# Sequence edits to a 68-residue minibinder against a YtkA-like protein from *Methylomagnum ishizawai*

## Target, site and starting design

An aspartate stands out in the target site studied here. It lies in a loop and is followed directly by leucine, phenylalanine, methionine and proline, so a negative charge sits at the edge of a largely apolar stretch. The target is a YtkA-like protein from *Methylomagnum ishizawai*, and the sequence shown may be one domain of it.

Target sequence: MKRDFPLGVPVLCLWAALSIPAPAAASPEPCAGPGLEQRVGGLRVVLAGGSPTPAAVGPNLWTVRIEGRNGKPLAGAAVVLRPFMEAHGHGTVPDHFQGGEEAPGRYRLGPFDLFMPGDWRMEIRVAPRRGRPAAAVFHACIQE

Starting binder sequence: SPADAGLSPEERRRRWEELVVAPMRYAQRYWRRRIRQFRREGDAEALAQAQRYARETQQVIVESYEAQ

The two are predicted to dock like this:
């Protein structure tokens, strides 16, 4: 643990400073960018908003819109968010968040604390009042 | 994890330190900051919750070392 911190700091080159390349986008491995919409089980689940945007380390609040098979807002559903980091094998605390319906078919999720950077698998389970439950999966790619 | 199949023991330990320990230490620093904030604000409910999260983060680290 106290070994293998190889630090190589190259000598500064003032001549090259004028053409510094942009830093590479974070998270090459399995961090998928967030999708805005998922279709599951005849439902359309749309990530309609978030605070902050983009999602970041710290408290986050998501708004999702859910439409049923008929294309109309799906009111009265039970909606549960479960954030999970597959790479690390843990979720948030608490490990799930019940959504509150703020308008027909529009559900608020959170606030939830994403306490470290990386790829968070955001599972949104939707149980309609009538019909079978379904789960939509989004990915929150969290930078430091 | 099955994703580690084919790695040497040293490579597995390095990946584990990188993917589990380092991020969880970042999480510990995060919850310590939130605890200080809630203490200053006098928000007892948020403080108790943040203290629980900090303990759970530490437990993940301890259990990860025990599994090695």
């Amino acid at each position: 643990m106290k070994r293998d911190f190889p630090l190589g700091v190259p000598v500064l080159c003032l001549w090259a400073a004028l053409s510094i390349p942009a830093p590479a986008a974070a998270s090459p491995e399995p961090c998928a960018g967030p999708g805005l919409e998922q279709r599951v089980g005849g439902l359309r689940v749309v990530l309609a908003g978030g605070s902050p945007t983009p999602a970041a380390v710290g408290p986050n609040l998501w708004t999702v819109r859910i439409e049923g098979r008929n294309g109309k807002p799906l009111a009265g559903a039970a909606v549960v968010l479960r954030p999970f980091m597959e790479a690390h094998g843990h979720g948030t605390v608490p490990d799930h968040f019940q959504g509150g319906e703020e308008a027909p078919g529009r559900y608020r999720l959170g606030p939830f604390d994403l306490f470290m950077p990386g790829d968070w698998r955001m599972e949104i389970r939707v149980a309609p009042r009538r019909g079978r439950p379904a789960a939509a999966v989004f990915h929150a790619c969290i930078q430091e | 994890s099955p994703a580690d199949a084919g790695l040497s023991p040293e490579e597995r330990r390095r990946r584990w330190e990188e993917l589990v320990v380092a991020p969880m230490r970042y999480a510990q620093r995060y919850w310590r900051r939130r605890i200080r904030q809630f203490r200053r604000e006098g928000d007892a409910e948020a403080l108790a919750q943040a203290q629980r999260y900090a303990r759970e983060t530490q437990q993940v680290i301890v259990e990860s070392y025990e599994a090695q």

The aspartate is Asp113, and the apolar run after it is Leu114 to Pro117. Around them lie the target's loop residues Val57, Gly58, Pro59, Ala87, His88, Val93 and Glu144, and the strand residues Gly89 and His90. The binder is a minibinder built mainly from two helices.

The structures and binding effects described here are likely, but they are computed from a structural model and have not been verified by measurement. Each step applies one or more edits to the working design, which is the best design so far. An edit is carried forward only if the result is predicted to bind better. The model settles on no reliable placement for the starting design, so its contacts with the target cannot be listed.

## Step 1: R25K/A27R

Both edits fall in the binder's helix 1. R25K exchanges one positively charged side chain for another, while A27R puts a long, charged side chain where a small apolar one was. What Arg25 and Ala27 touched is unknown, because the starting design has no reliable pose.

The pair is predicted to weaken binding, and the working design stays as it was. The variant has no trustworthy pose either. The bulk and charge added at position 27 may be the more disruptive change, but the two edits are not separated.

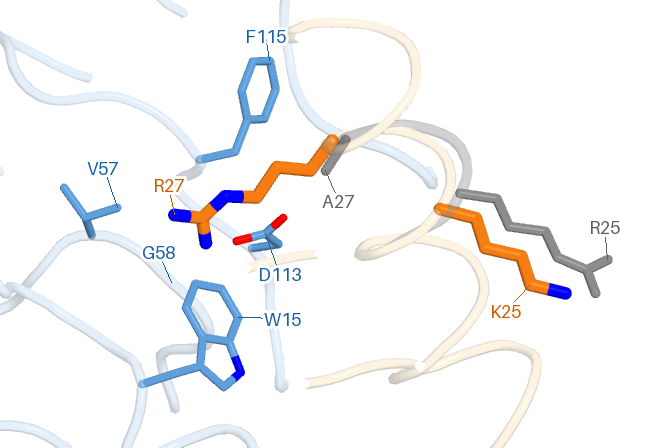
Close-up of A27R and R25K, with the old side chains in gray, the new ones in orange and the target's Trp15, Val57, Gly58, Asp113 and Phe115 in blue. Only one of the repeated predictions is pictured each time, with dashes for its possible hydrogen bonds; some don't hold up in repeat predictions, and the text doesn't count them.

## Step 2: R34Q

Arg34 lies further along helix 1, and its contacts in the working design are likewise unresolved. Glutamine keeps a polar side chain but removes the positive charge.

Affinity is expected to fall, so Arg34 is retained. No dependable contacts emerge for Gln34. Losing a positive charge could plausibly hurt at a site that contains an aspartate.

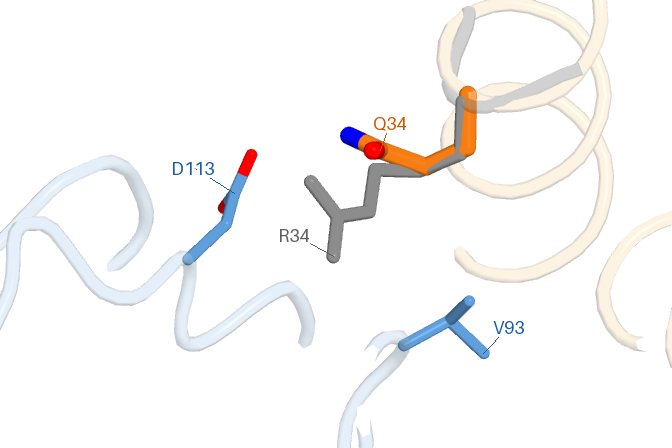
Close-up of R34Q, with the target's Val93 and Asp113.

## Step 3: Y53K

This edit moves to helix 2, where Tyr53 has no assignable partner on the target. Lysine replaces an uncharged aromatic ring with a flexible, positively charged chain.

The model predicts weaker binding, and Tyr53 stays. Lys53 cannot be placed with confidence. The new charge may be poorly accommodated here, though no contact is available to confirm it.

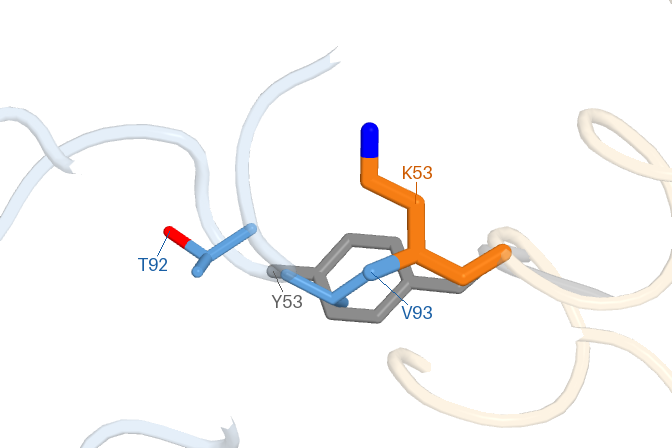
Close-up of Y53K, with the target's Thr92 and Val93.

## Step 4: M24P/R34Y/R52P

Three edits arrive together: M24P and R34Y in helix 1, and R52P in helix 2. None of the original residues has a known contact. Two of the replacements are prolines, and the third puts an aromatic ring in place of the charge at position 34.

Together they are predicted to reduce affinity, and none is kept. The pose remains unresolved. Proline generally fits poorly inside a helix, which may contribute, but the loss cannot be assigned to any one edit.

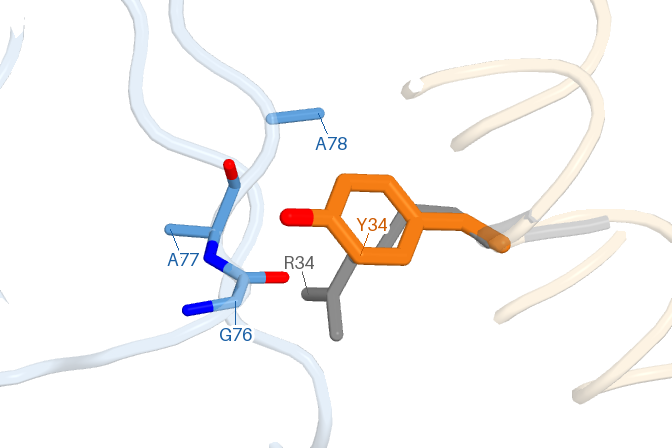
Close-up of R34Y, with the target's Gly76, Ala77 and Ala78.

## Step 5: R34L

Position 34 is edited alone again, this time to leucine, which is apolar and uncharged. The contacts of Arg34 are still undefined in the working design.

Binding is expected to weaken, and the arginine remains. Leu34 gains no contact that can be trusted. Glutamine, tyrosine and leucine differ in size and polarity but all lack arginine's positive charge, so that charge is a reasonable candidate for what is missed.

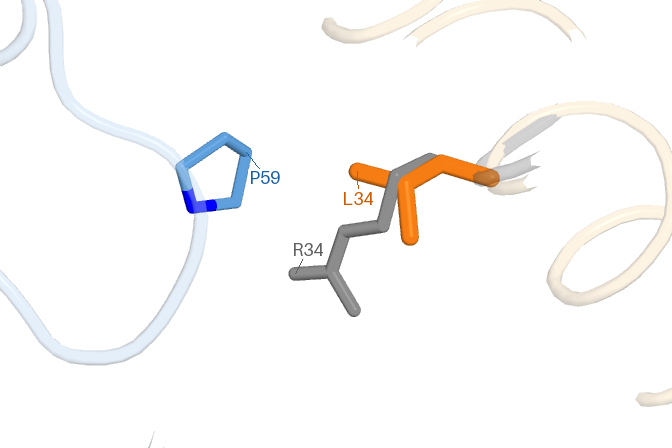
Close-up of R34L, with the target's Pro59.

## Step 6: L19Y/R25K/Y30L

All three edits are in helix 1. L19Y enlarges an apolar side chain and adds a hydroxyl, R25K preserves charge, and Y30L removes an aromatic ring along with its hydroxyl. The old residues' contacts are unresolved.

The combination is predicted to weaken binding and is set aside. No reliable new contacts appear. The loss of the tyrosine at position 30 may matter, but the other two edits could contribute as well.

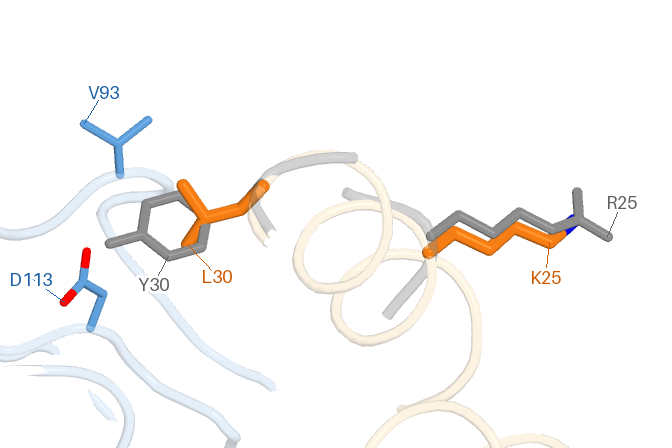
Close-up of Y30L and R25K, with the target's Val93 and Asp113.

## Step 7: M24L/Y30Q/R52K

M24L and Y30Q change helix 1, and R52K changes helix 2. The first and last are mild exchanges, apolar for apolar and positive for positive. Y30Q is the larger change, trading an aromatic ring for a polar chain. None of the three original residues has an established contact.

Predicted affinity drops again, leaving the working design unchanged. The variant's pose is also uncertain. Because the companion edits are conservative, the missing ring at position 30 is a plausible cause, not an isolated one.

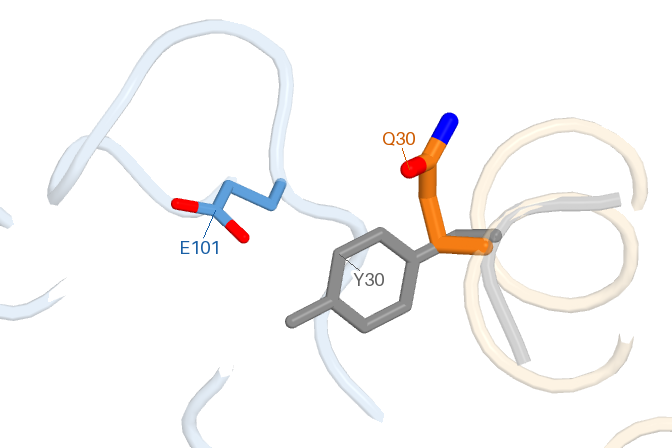
Close-up of Y30Q, with the target's Glu101.

## Step 8: A22E/Y53N

A22E introduces a negative charge in helix 1, and Y53N replaces the aromatic ring in helix 2 with a small, neutral, polar side chain. Neither Ala22 nor Tyr53 has a contact that can be read from the working design.

This pair is predicted to strengthen binding, and both edits are carried forward. The model now settles on a pose. In it, Asn53 packs against the target's Val93, while Glu22 makes no lasting contact. A small, uncharged side chain may suit the space beside Val93, but the share owed to each edit is unknown.

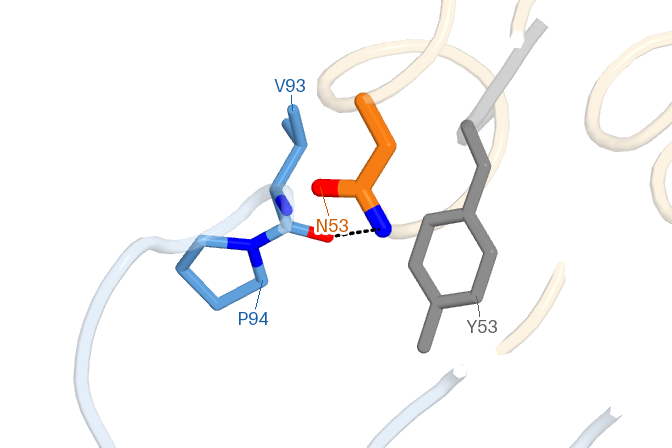
Close-up of Y53N, with the target's Val93 and Pro94.

## Step 9: A27R/Q49P

In the working design, Ala27 of helix 1 packs against the target's Phe115, while Gln49 of helix 2 has no stable partner there. The edits place arginine at 27 and proline at 49.

Binding is predicted to weaken greatly, and both edits are dropped. The reliable pose disappears. A long, charged side chain is a poor replacement for a small apolar one against Phe115, yet the proline in helix 2 could be just as harmful.

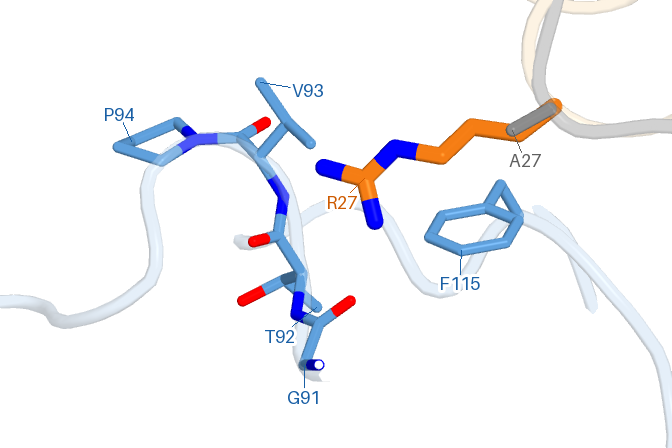
Close-up of A27R, with the target's Gly91, Thr92, Val93, Pro94 and Phe115.

## Step 10: A3G/E11M/E18Q

A3G lies in the binder's N-terminal loop, and E11M and E18Q lie in helix 1. None of the three original residues holds a steady contact with the target.

Affinity is expected to stay about the same, so the working design is not replaced. The pose shifts, and Gln18 comes only marginally into contact with His88, while Gly3 and Met11 remain without partners. Edits with so little contact may simply have little to alter.

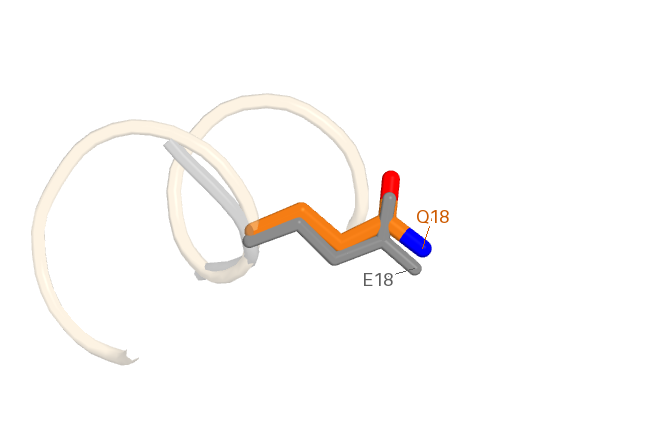
Close-up of E18Q on helix 1 of the binder.

## Step 11: Y26I

Tyr26, in helix 1, packs against the target's Phe115, Met116 and Pro117. Isoleucine is smaller and wholly apolar, with neither ring nor hydroxyl.

The single edit is predicted to enhance affinity greatly, and Ile26 enters the working design. Its packing is limited to Met116. The contacts therefore do not explain the gain, since the new side chain touches less of the target than the old one did.

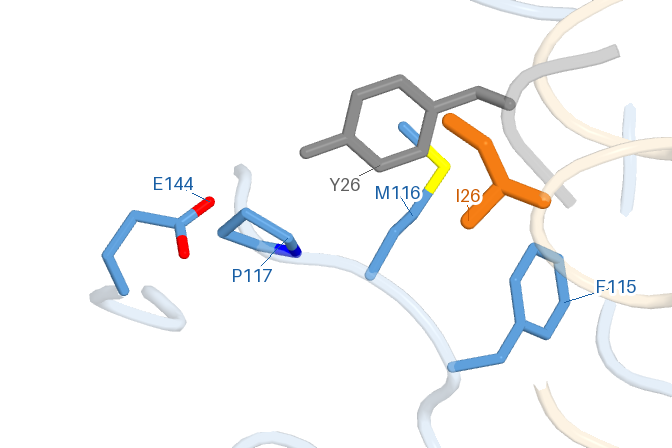
Close-up of Y26I, with the target's Phe115, Met116, Pro117 and Glu144.

## Step 12: W31Y

Trp31 of helix 1 packs against Asp113. Tyrosine keeps an aromatic ring, though a smaller one, and adds a hydroxyl.

A large loss of affinity is predicted, and Trp31 is kept. Tyr31 still packs against Asp113 and also hydrogen-bonds to it and to the backbone of Val93. Elsewhere, the backbone hydrogen bond from the binder's Leu19 to His88 is lost, as is the packing of Pro23 on Met116. The smaller ring may support the surrounding interface less well, and the added polar contacts do not appear to compensate.

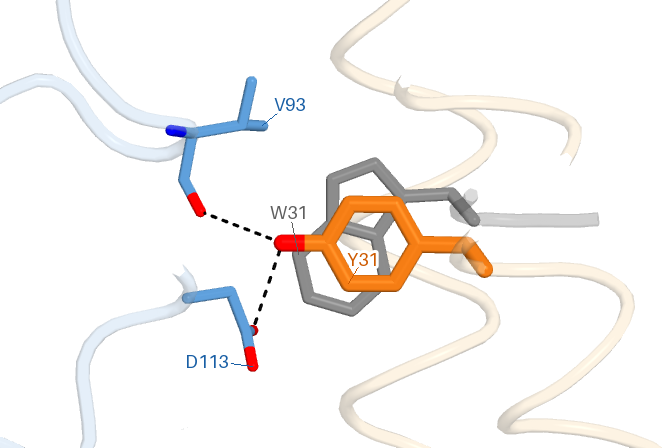
Close-up of W31Y, with the target's Val93 and Asp113.

## Step 13: W16F

Trp16 sits near the start of helix 1 and has no steady contact with the target. Phenylalanine keeps the aromatic character in a smaller side chain.

The edit is predicted to strengthen binding, and Phe16 is carried forward. It, too, makes no steady contact with the target. Nothing at the interface accounts for the gain, so any effect is presumably indirect.

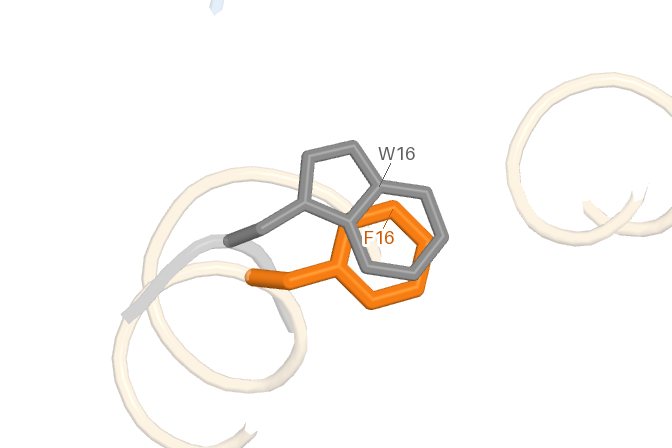
Close-up of W16F on helix 1 of the binder.

## Step 14: E18R/I26Y/Q28K

All three edits are in helix 1. Glu18 and Gln28 have no steady partners, and Ile26 packs against Met116. E18R reverses a charge, I26Y restores the starting tyrosine, and Q28K adds a positive charge.

Together they are expected to enhance affinity, and all three join the working design. The pose shifts. Tyr26 packs against Met116 and Pro117 and hydrogen-bonds to Glu144. The backbone of Arg18 hydrogen-bonds to His88, and Lys28 stays without a partner. Leu19 now packs on His88, Pro23 on His90 and Tyr30 on Val57, while Leu19 loses its backbone hydrogen bond to His88 and Val20 loses its backbone hydrogen bond to His90 and its packing there. Tyrosine's mix of ring and hydroxyl may suit the mixed surroundings of position 26, but its share of the gain is not isolated.

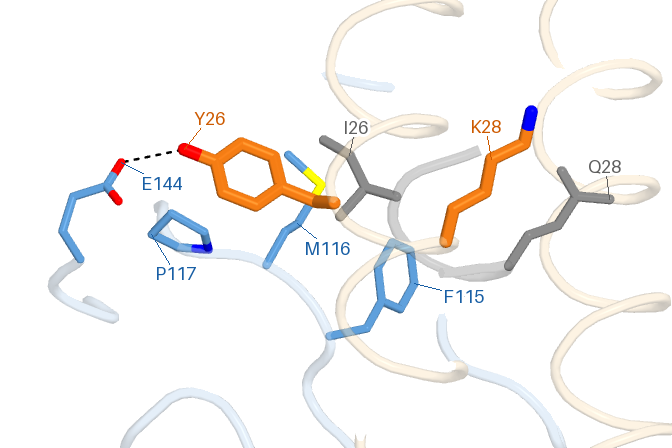
Close-up of I26Y and Q28K, with the target's Phe115, Met116, Pro117 and Glu144.

## Step 15: Y30E/N53Q

Tyr30 in helix 1 packs against the target's Val57, Gly58, Asp113 and Phe115 and hydrogen-bonds to Asp113. Asn53 in helix 2 packs against Val93. The edits give glutamate at 30 and the longer amide glutamine at 53.

The pair is predicted to weaken binding greatly, and the working design stands. Glu30 lies close to Asp113 with the same negative charge, while Gln53 hydrogen-bonds to the backbone of Val93. Val60, Ile61 and Gln68 of the binder gain contacts with Val93, Phe115 and the backbone of His88, but Pro23 loses its packing on His88 and His90. Repulsion between the two acids is the likeliest reason, though N53Q may also contribute.

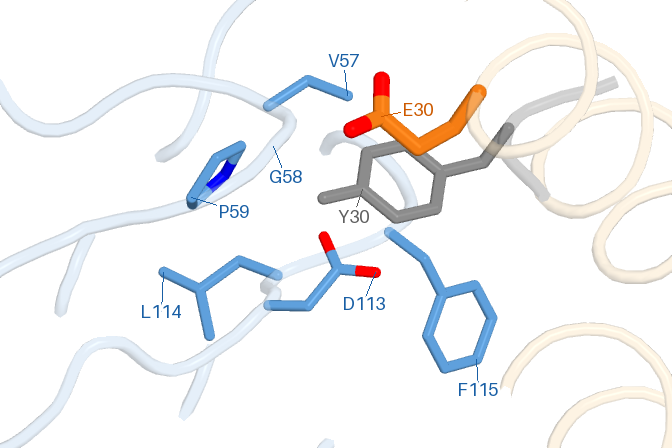
Close-up of Y30E, with the target's Val57, Gly58, Pro59, Asp113, Leu114 and Phe115.

## Step 16: A5E

Ala5 lies in the binder's N-terminal loop, away from any steady contact with the target. Glutamate makes this position larger and negatively charged.

Predicted binding is essentially unchanged, and Ala5 is retained. Glu5 finds no steady partner either, which fits a position outside the interface.

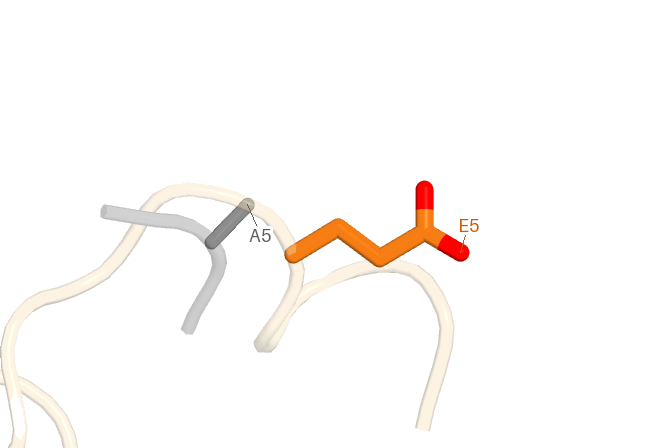
Close-up of A5E in the N-terminal loop of the binder.

## The final design

The best design overall is the one reached with E18R/I26Y/Q28K. Relative to the starting sequence it carries W16F, E18R, A22E, Q28K and Y53N, with tyrosine again at position 26. It is predicted to bind far more strongly than the starting design, and its modelled pose is a confident one.

Final binder sequence: SPADAGLSPEERRRRFERLVVEPMRYAKRYWRRRIRQFRREGDAEALAQAQRNARETQQVIVESYEAQ

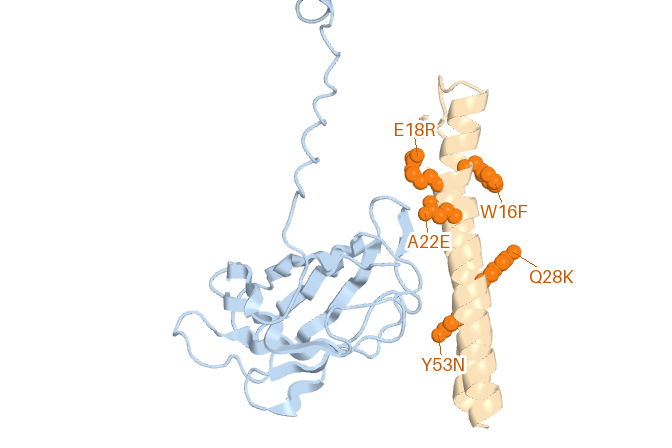
The whole final complex, with the target in pale blue, the binder in pale orange and the side chains that differ from the start as orange spheres.

## What this target wants from a binder

The predictions favor a binder whose helix 1 covers the loop around Asp113 and whose helix 2 closes over Val93 and Phe115. Asp113 calls for aromatic and positively charged partners. In the final model, Arg34 forms a salt bridge with it and packs on Pro59, and every uncharged replacement tried at 34 is predicted to be worse. Tyr30 packs and hydrogen-bonds there, and leucine, glutamine and glutamate all lose in its place, though always alongside other edits. Trp31 is the clearer case, since changing it alone to tyrosine costs a great deal. A negative charge facing Asp113 is best avoided.

The apolar stretch favors close-fitting side chains. Ala27 is small enough to pack on Phe115, and arginine loses there twice, each time in company. Position 26 is less settled: isoleucine alone is a large improvement over tyrosine in one context, yet tyrosine returns in a later winning combination, where it reaches Met116, Pro117 and Glu144.

Near His88 and His90, the model relies on Leu19, Pro23 and the backbone of Arg18, while Ser64 hydrogen-bonds to the backbone of Gly89. On helix 2, a small, neutral residue such as Asn53 is favored beside Val93. Lysine loses at that position, and glutamine appears only in a losing pair.

Prolines placed within the helices occur only in losing combinations, so they are a risk even though their own effect is not isolated. The N-terminal loop appears to matter little. Position 16 is a reminder that a residue with no contact to the target can still shift the prediction.